The target is a Cu-Zn superoxide dismutase from Alphaproteobacteria.

Target sequence: MKTLFSTAAAMLLLATPLAAQQTSQTAIANFVSKDGKANGRAALTDADKGVLIEVDVSDLPPGTWVAFHVHESGKCDHTDGHKAAGAHFNPTEVEHGFLSVTGPHAGDMPNQYVGQDGVMRAQVFNAFVSLDETDNGIRGRALMVHARADDNRSQPAGDAGDRLACAVIE

Starting minibinder sequence: QTKAEKIQDAIDAIKQQMQDLLAKKWEIMGKLKLLLRAFQSIGDKEGAEAVKAAFKAALKGHKALQKPLKERLAYVKSQ

The predicted pose of the binder on its target:
């Protein structure tokens, strides 16, 4: 009597620490500039309610606001202006922009400020995406920094201009 | 009420329906993510795969509901 209780208790205790240690998935994105030079990095942490994105990108226009999006395709080809990354990630097939009644895209995120040193430093939480292998998953897609701010309304991309830096989410 | 005002009311109503569907899709995706993580935390691979299938079905249903609304919106805007 009691050896089964000891075994069951040990299994429950082991399961509890393993569940508590089951940490969020992470991803890394290394930025390539419009000139093909490495100029930044993002760290992505999967949370219960979305993805936390911590990003640092250099050689950007000082003292400006710039658009920051998730793009559909994880292809950062600077020789074609990063066009291979495709459009904003939009699995729900809706319109662009936080100020559009029929949006936003899952890949839409707030504009980010570039400091006087030409560095965009930001922490952004995106509640519409995941690092899981689901239809809103962003692993294998791209982060993109644009030359201008997103106006949050113009279709299809907020009139954000050229693609200055691109990173595949790995 | 003028014809132009009736047309604008119809545009606004269709856009609101599209936004309501999008909000419901995000609510469902949030619940499915929590359920997926729960199955993963206990090693239930069969449950996790069932949840991934539910994600796919929910996206398919959302697209099917959005499409006729997009078409109606385009038509009403052309009037």
């Amino acid at each position: 009597m009691k050896t089964l209780f000891s075994t069951a208790a040990a299994m429950l205790l082991l399961a509890t620490p393993l569940a508590a240690q089951q940490t969020s998935q992470t991803a890394i994105a290394n930025f390539v500039s419009k000139d093909g030079k490495a100029n930044g990095r993002a760290a992505l942490t999967d949370a219960d309610k979305g993805v936390l994105i911590e990003v640092d990108v250099s050689d950007l226009p000082p003292g400006t606001w710039v658009a920051f999006h998730v793009h559909e395709s994880g292809k950062c080809d600077h020789t074609d202006g990063h066009k291979a990354a495709g459009a904003h990630f939009n699995p729900t097939e809706v319109e662009h922009g936080f100020l559009s009644v029929t949006g936003p895209h899952a890949g839409d995120m707030p504009n980010q400020y570039v400091g006087q040193d030409g560095v965009m430093r930001a922490q952004v939480f995106n509640a519409f995406v995941s690092l899981d292998e689901t239809d809103n998953g962003i692993r294998g897609r791209a982060l993109m920094v644009h030359a201008r701010a997103d106006d949050n309304r113009s279709q299809p991309a907020g009139d954000a201009g050229d693609r200055l830096a691109c990173a595949v989410i790995e | 009420q003028t014809k132009a005002e009736k047309i604008q009311d119809a545009i606004d109503a269709i856009k609101q329906q599209m936004q309501d569907l999008l909000a419901k899709k995000w609510e469902i995706m949030g619940k499915l993510k929590l359920l997926l993580r729960a199955f993963q935390s206990i090693g239930d691979k069969e449950g996790a795969e069932a949840v991934k299938a539910a994600f796919k079905a929910a996206l398919k249903g959302h697209k099917a509901l959005q499409k006729p609304l997009k078409e109606r919106l385009a038509y009403v805007k052309s009037q």

All structures and outcomes described here are predictions from a structural model, and none has been verified by experiment.

The first design carries L59H, in the binder's second helix, where Leu59 rests against the target's Asp135. The takeaway is that predicted binding deteriorates sharply. The model cannot place this binder with confidence, so there are no new contacts to inspect, but a polar ring may be a poor substitute for leucine's aliphatic surface. The starting design remains the parent sequence.

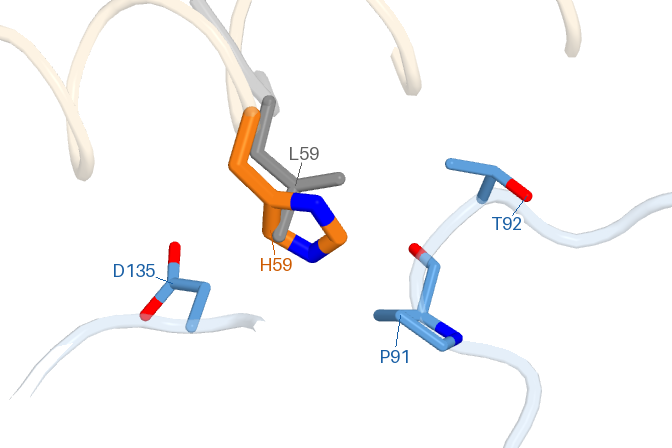
L59H, with the old side chain in gray, the new one in orange, and target residues Pro91, Thr92 and Asp135 in blue. Dashes in these pictures mark polar contacts in a single prediction; only those that persist from model to model count as bonds in the text.

On the first helix, L22R replaces a leucine that nestles among the target's Thr92, Val94 and Gly103. Once it is made, the modelled interaction is badly undermined. No reliable pose emerges, probably because this patch of loop needs a nonpolar partner and cannot accommodate a long, charged one.

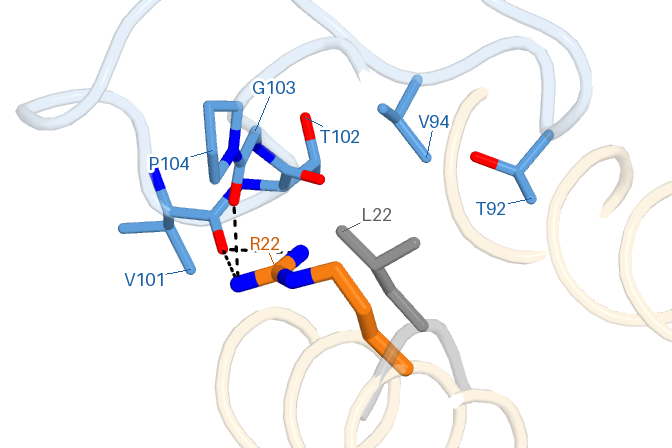
L22R among target residues Thr92, Val94 and Val101 to Pro104.

Phe55, on the binder's second helix, lies against the target's Thr134. If the binder takes on F55R, its engagement will likely be severely impaired. The docking becomes uncertain. Although the target is acidic nearby, a positive charge at this spot may cost more in lost hydration than it recovers in attraction.

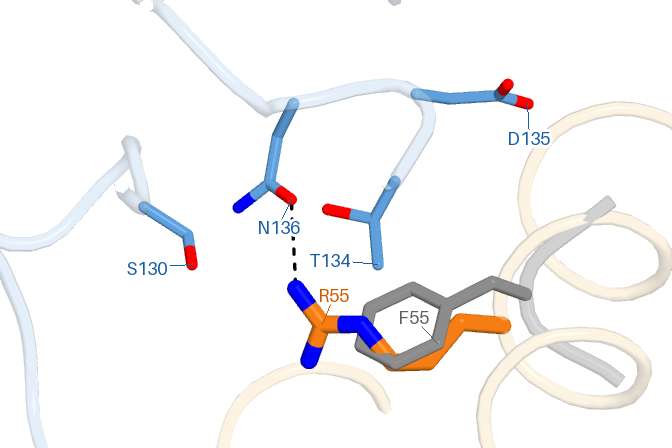
F55R beside target residues Ser130, Thr134, Asp135 and Asn136.

L22Q returns to the leucine that meets the target's Thr92, Val94 and Gly103. This binder is predicted to underperform the parent sequence, and it too lacks a well-defined pose. Neutral glutamine does less harm than arginine, but the two losses together suggest that the hydrophobic character of Leu22 matters.

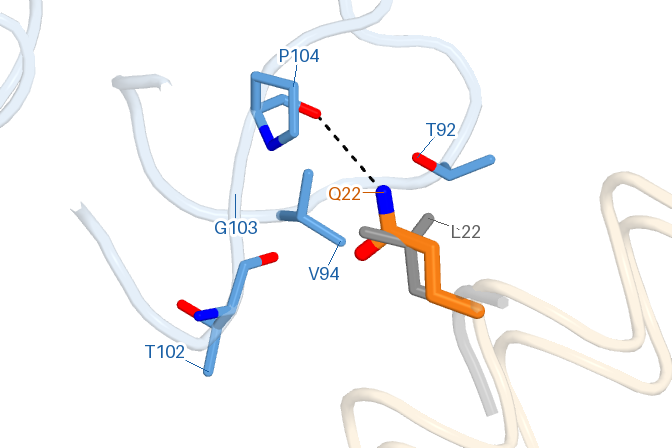
L22Q with target residues Thr92, Val94 and Thr102 to Pro104.

The next mutation, K15T, changes a first-helix lysine that lies along the target's Val101 and Thr102. The computed outcome for binding is a decline. With no trustworthy pose, the reason is a guess: threonine may be too short to replace the lysine's methylene chain, and its β-branch suits a helix less well.

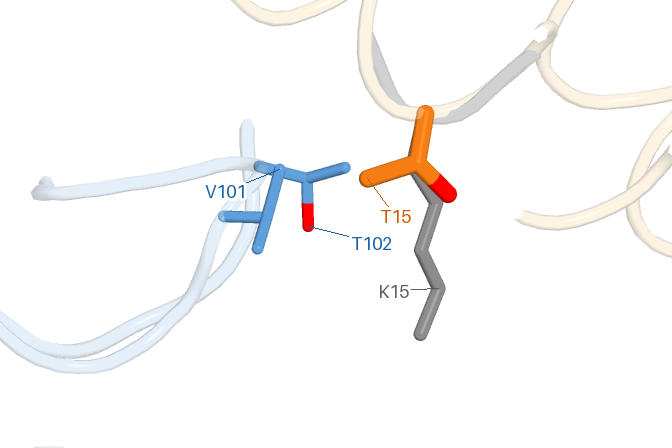
K15T, overlaid on the parent sequence's pose, near target residues Val101 and Thr102.

F55I puts an aliphatic side chain in place of the ring that touches the target's Thr134. The result is a predicted hit comparable to the parent sequence. Ile55 keeps that contact, and elsewhere the binder's Lys56 meets target Asp135 while its His62 loses a hydrogen bond to the backbone of target Thr92. An aromatic ring seems dispensable here, but the mutation is not kept.

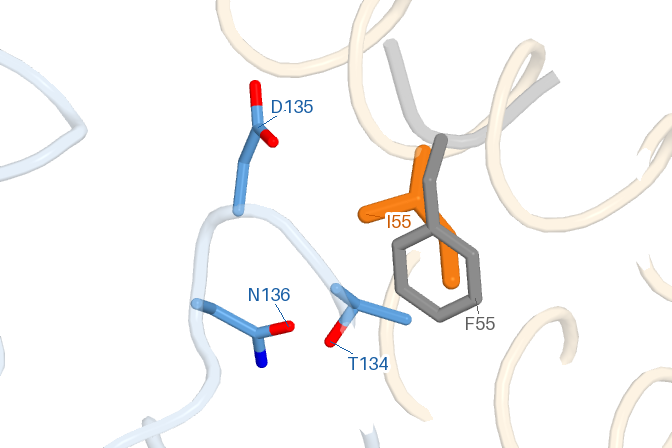
F55I next to target residues Thr134, Asp135 and Asn136.

Q19A trims a first-helix glutamine that contacts the target's Val101. Here the takeaway is that predicted binding improves greatly. Ala19 still touches Val101, while the binder's Lys33 gives up a hydrogen bond to the backbone of target Ala47, so the contacts alone do not explain the gain. Plausibly, alanine stabilizes the helix and meets the valine without crowding it with a polar amide. Q19A joins the parent sequence.

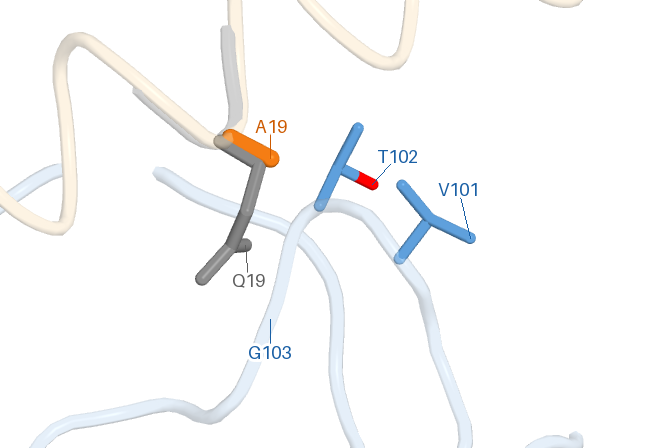
Q19A facing target residues Val101, Thr102 and Gly103.

In this background the binder's Leu59 touches both Thr92 and Asp135 of the target. Once L59E is made, the interaction is expected to be much weaker, and the model finds no convincing arrangement. A carboxylate could repel Asp135, but since histidine also fared badly, the common cause is probably the loss of nonpolar packing.

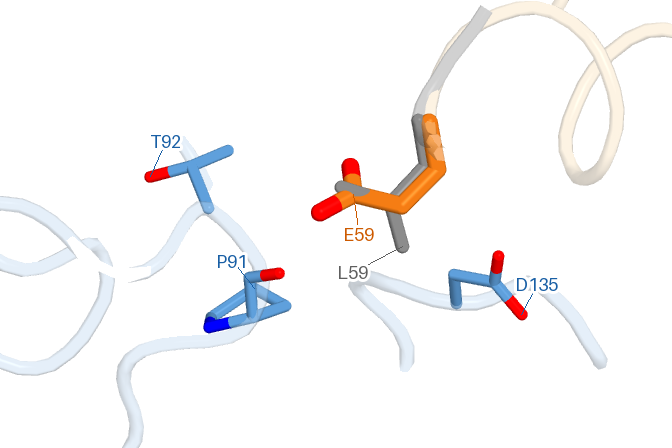
L59E with target residues Pro91, Thr92 and Asp135.

F55E places an acid where the binder's phenylalanine meets the target's Thr134. With this mutation, engagement will likely be impaired. Glu55 still reaches Thr134, though the binder's Arg37 no longer packs against target Asp48. The neighboring target acids may repel glutamate, and given the arginine result, charge of either sign looks unwelcome here.

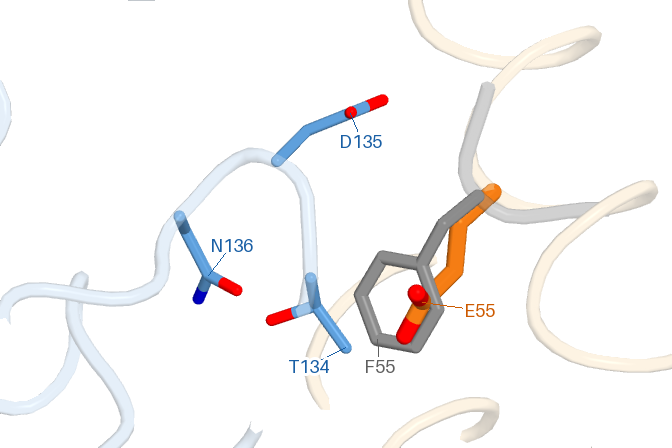
F55E beside target residues Thr134, Asp135 and Asn136.

W26L exchanges the first-helix tryptophan, which leans on the target's Phe128, for leucine. This design is predicted to fall far short of the parent sequence. It cannot be docked with any certainty, which suggests that a smaller hydrophobe cannot stand in for the broad face of the indole.

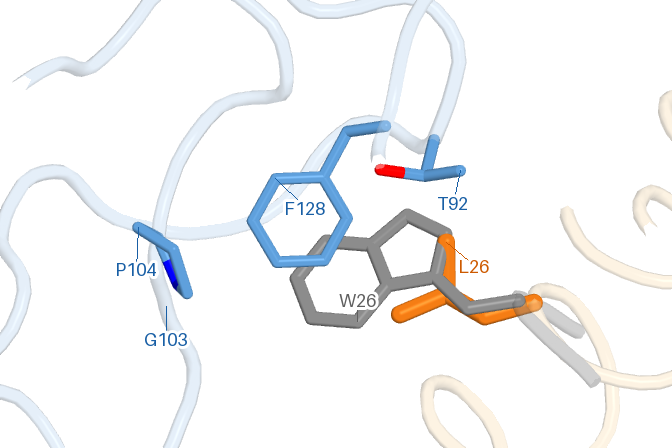
W26L with target residues Thr92, Gly103, Pro104 and Phe128.

Further along the first helix, I42R alters an isoleucine that has no consistent contact with the target. The computed outcome for binding is essentially no change. Arg42 finds no lasting partner either, presumably because the position lies outside the interface, and the parent sequence stays as it is.

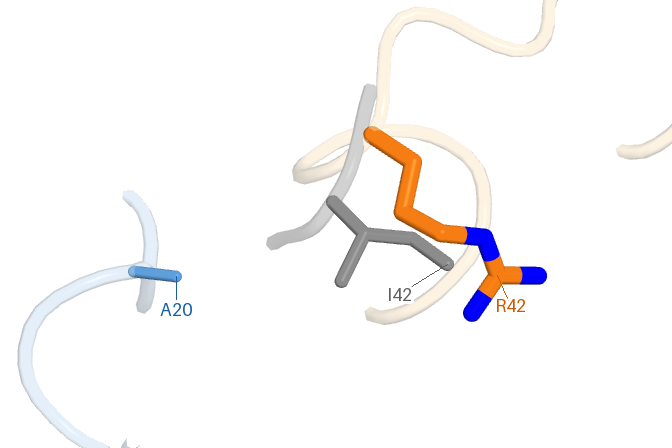
I42R shown with target residue Ala20.

K52Y replaces a second-helix lysine that only grazes the target's Glu133 and Thr134. The model makes this a far weaker hit than the parent sequence, with no dependable pose. So slight a contact hardly explains the loss. The lysine may offer longer-range attraction to this acidic loop, or the tyrosine ring may not fit beside it.

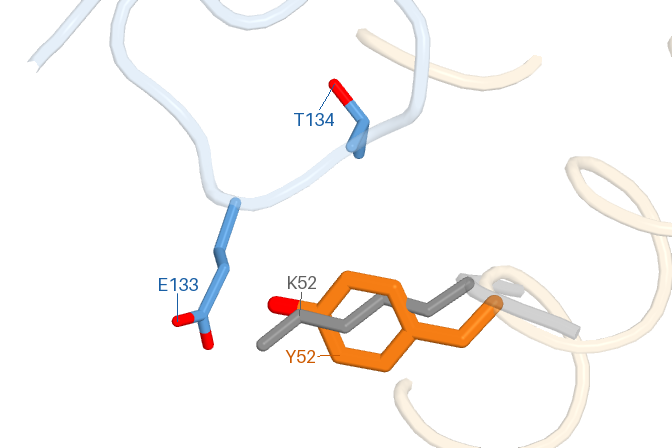
K52Y, overlaid on the parent sequence's pose, near target residues Glu133 and Thr134.

I42K puts lysine in place of the binder's Ile42, which has no regular partner on the target. The takeaway is that predicted binding holds steady. Lys42 is just as unengaged, and although the binder's Arg37 picks up a contact with target Thr23, it brings no evident benefit. Ile42 is retained.

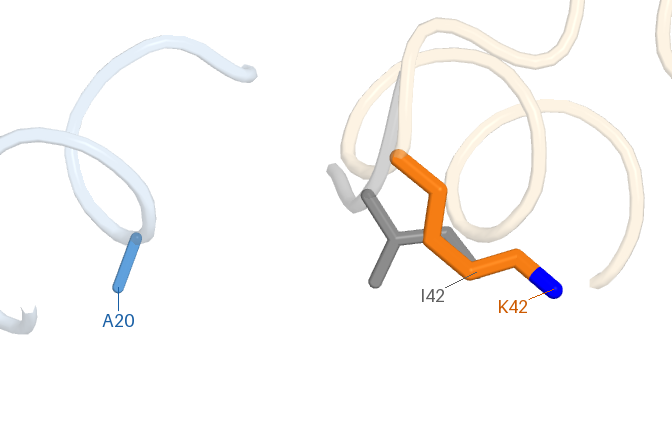
I42K shown with target residue Ala20.

The binder's Lys25, on the first helix, only brushes the target's Thr92 in the current parent sequence. Once K25F is made, the modelled interaction is greatly strengthened. Phe25 settles against Thr92, and the binder's Lys56 gains a salt bridge to target Asp135. A rigid ring probably covers the threonine's methyl group better than a mobile, charged chain does. K25F is carried forward with Q19A.

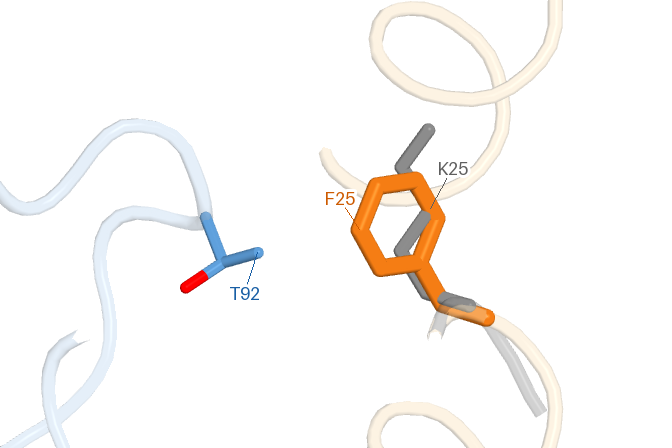
K25F beside target residue Thr92.

The binder's Trp26 now spans the target's Thr92, Ala106, Phe128 and Asn136. If the binder takes on W26M, its engagement will likely be reduced. Met26 holds on to Phe128 alone. New contacts from the binder's Met29 to target Phe128, and from its Phe55 to target Asp135 and Asn136, do not compensate. As with leucine, the smaller side chain seems unable to bridge these loops.

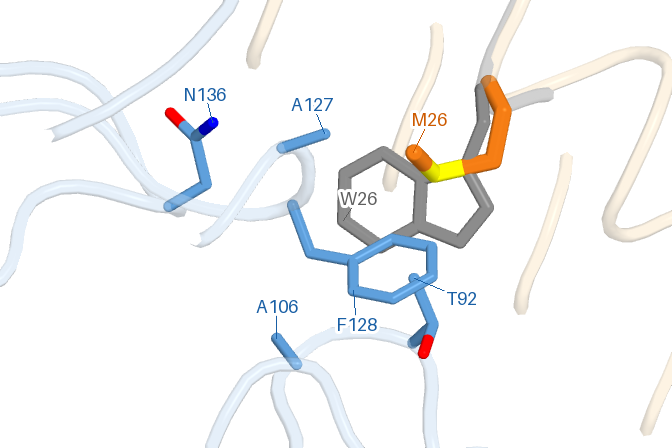
W26M among target residues Thr92, Ala106, Ala127, Phe128 and Asn136.

F55Q swaps the ring lying on the target's Thr134 for a neutral amide. This binder is predicted to outbind the parent sequence. Gln55 only skims Thr134, while the binder's Lys52 now packs against that threonine and its Met29 loses touch with target Asn136. An uncharged polar group may suit this polar loop without the penalties of arginine or glutamate, although those were tried in earlier backgrounds. F55Q enters the parent sequence.

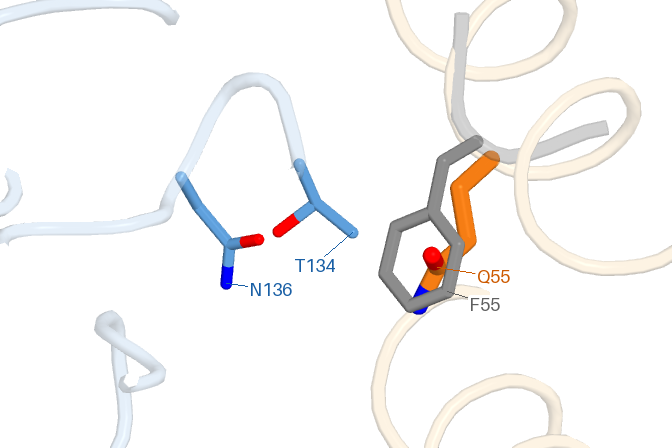
F55Q next to target residues Thr134 and Asn136.

L36I moves the branch point of a first-helix leucine that sits against the target's Asp132. The expected outcome for binding is no real change. Ile36 makes only glancing contact with Asp132, and the binder's Met29 regains target Asn136. These small shifts may cancel or simply matter little, and Leu36 stays.

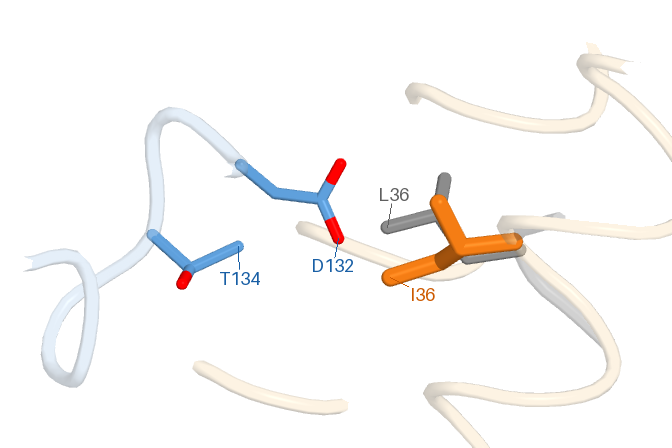
L36I with target residues Asp132 and Thr134.

The best design overall combines Q19A, K25F and F55Q. It has a confidently modelled interface and is predicted to bind far better than the starting design.

Its sequence: QTKAEKIQDAIDAIKQQMADLLAKFWEIMGKLKLLLRAFQSIGDKEGAEAVKAAQKAALKGHKALQKPLKERLAYVKSQ

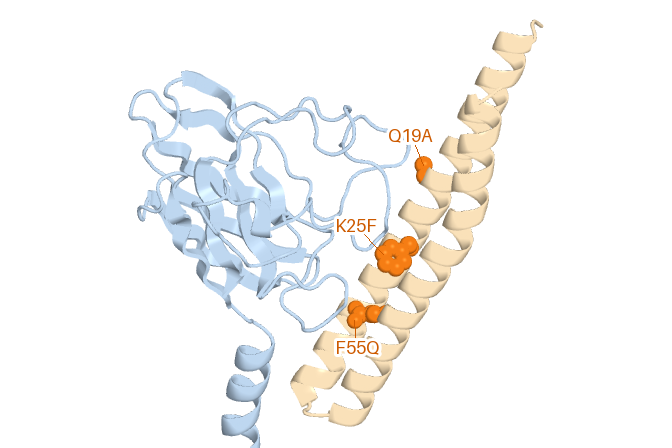
The whole final complex, with the target in pale blue, the binder in pale orange, and the side chains from Q19A, K25F and F55Q as orange spheres.

For this target, the predictions favor a binder that lays nonpolar side chains across a surface made mostly of loops. On the first helix, that means leucine at 22 against the target's Thr92, Val94 and Gly103, phenylalanine at 25 on target Thr92, and tryptophan at 26 reaching from that threonine to target Ala106 and Phe128. Facing target Val101, a small alanine is preferred at 19 and a long lysine at 15. On the second helix, the model favors leucine at 59, lysine at 52 and an uncharged residue at 55, with glutamine the best of those tried.

Around this center, basic side chains meet the target's acids. The binder's Lys33 pairs with target Asp46 and Asp132, its Arg37 with Asp46 and Asp48, its Lys56 with Asp135 and its Lys63 with Glu93, though none of these pairs was tested by mutation. Binder position 42 tolerates a positive charge, and 36 accepts isoleucine. The predictions argue against polar or charged residues at 22 and 59, smaller hydrophobes at 26, threonine at 15, tyrosine at 52, and a charge of either sign at 55.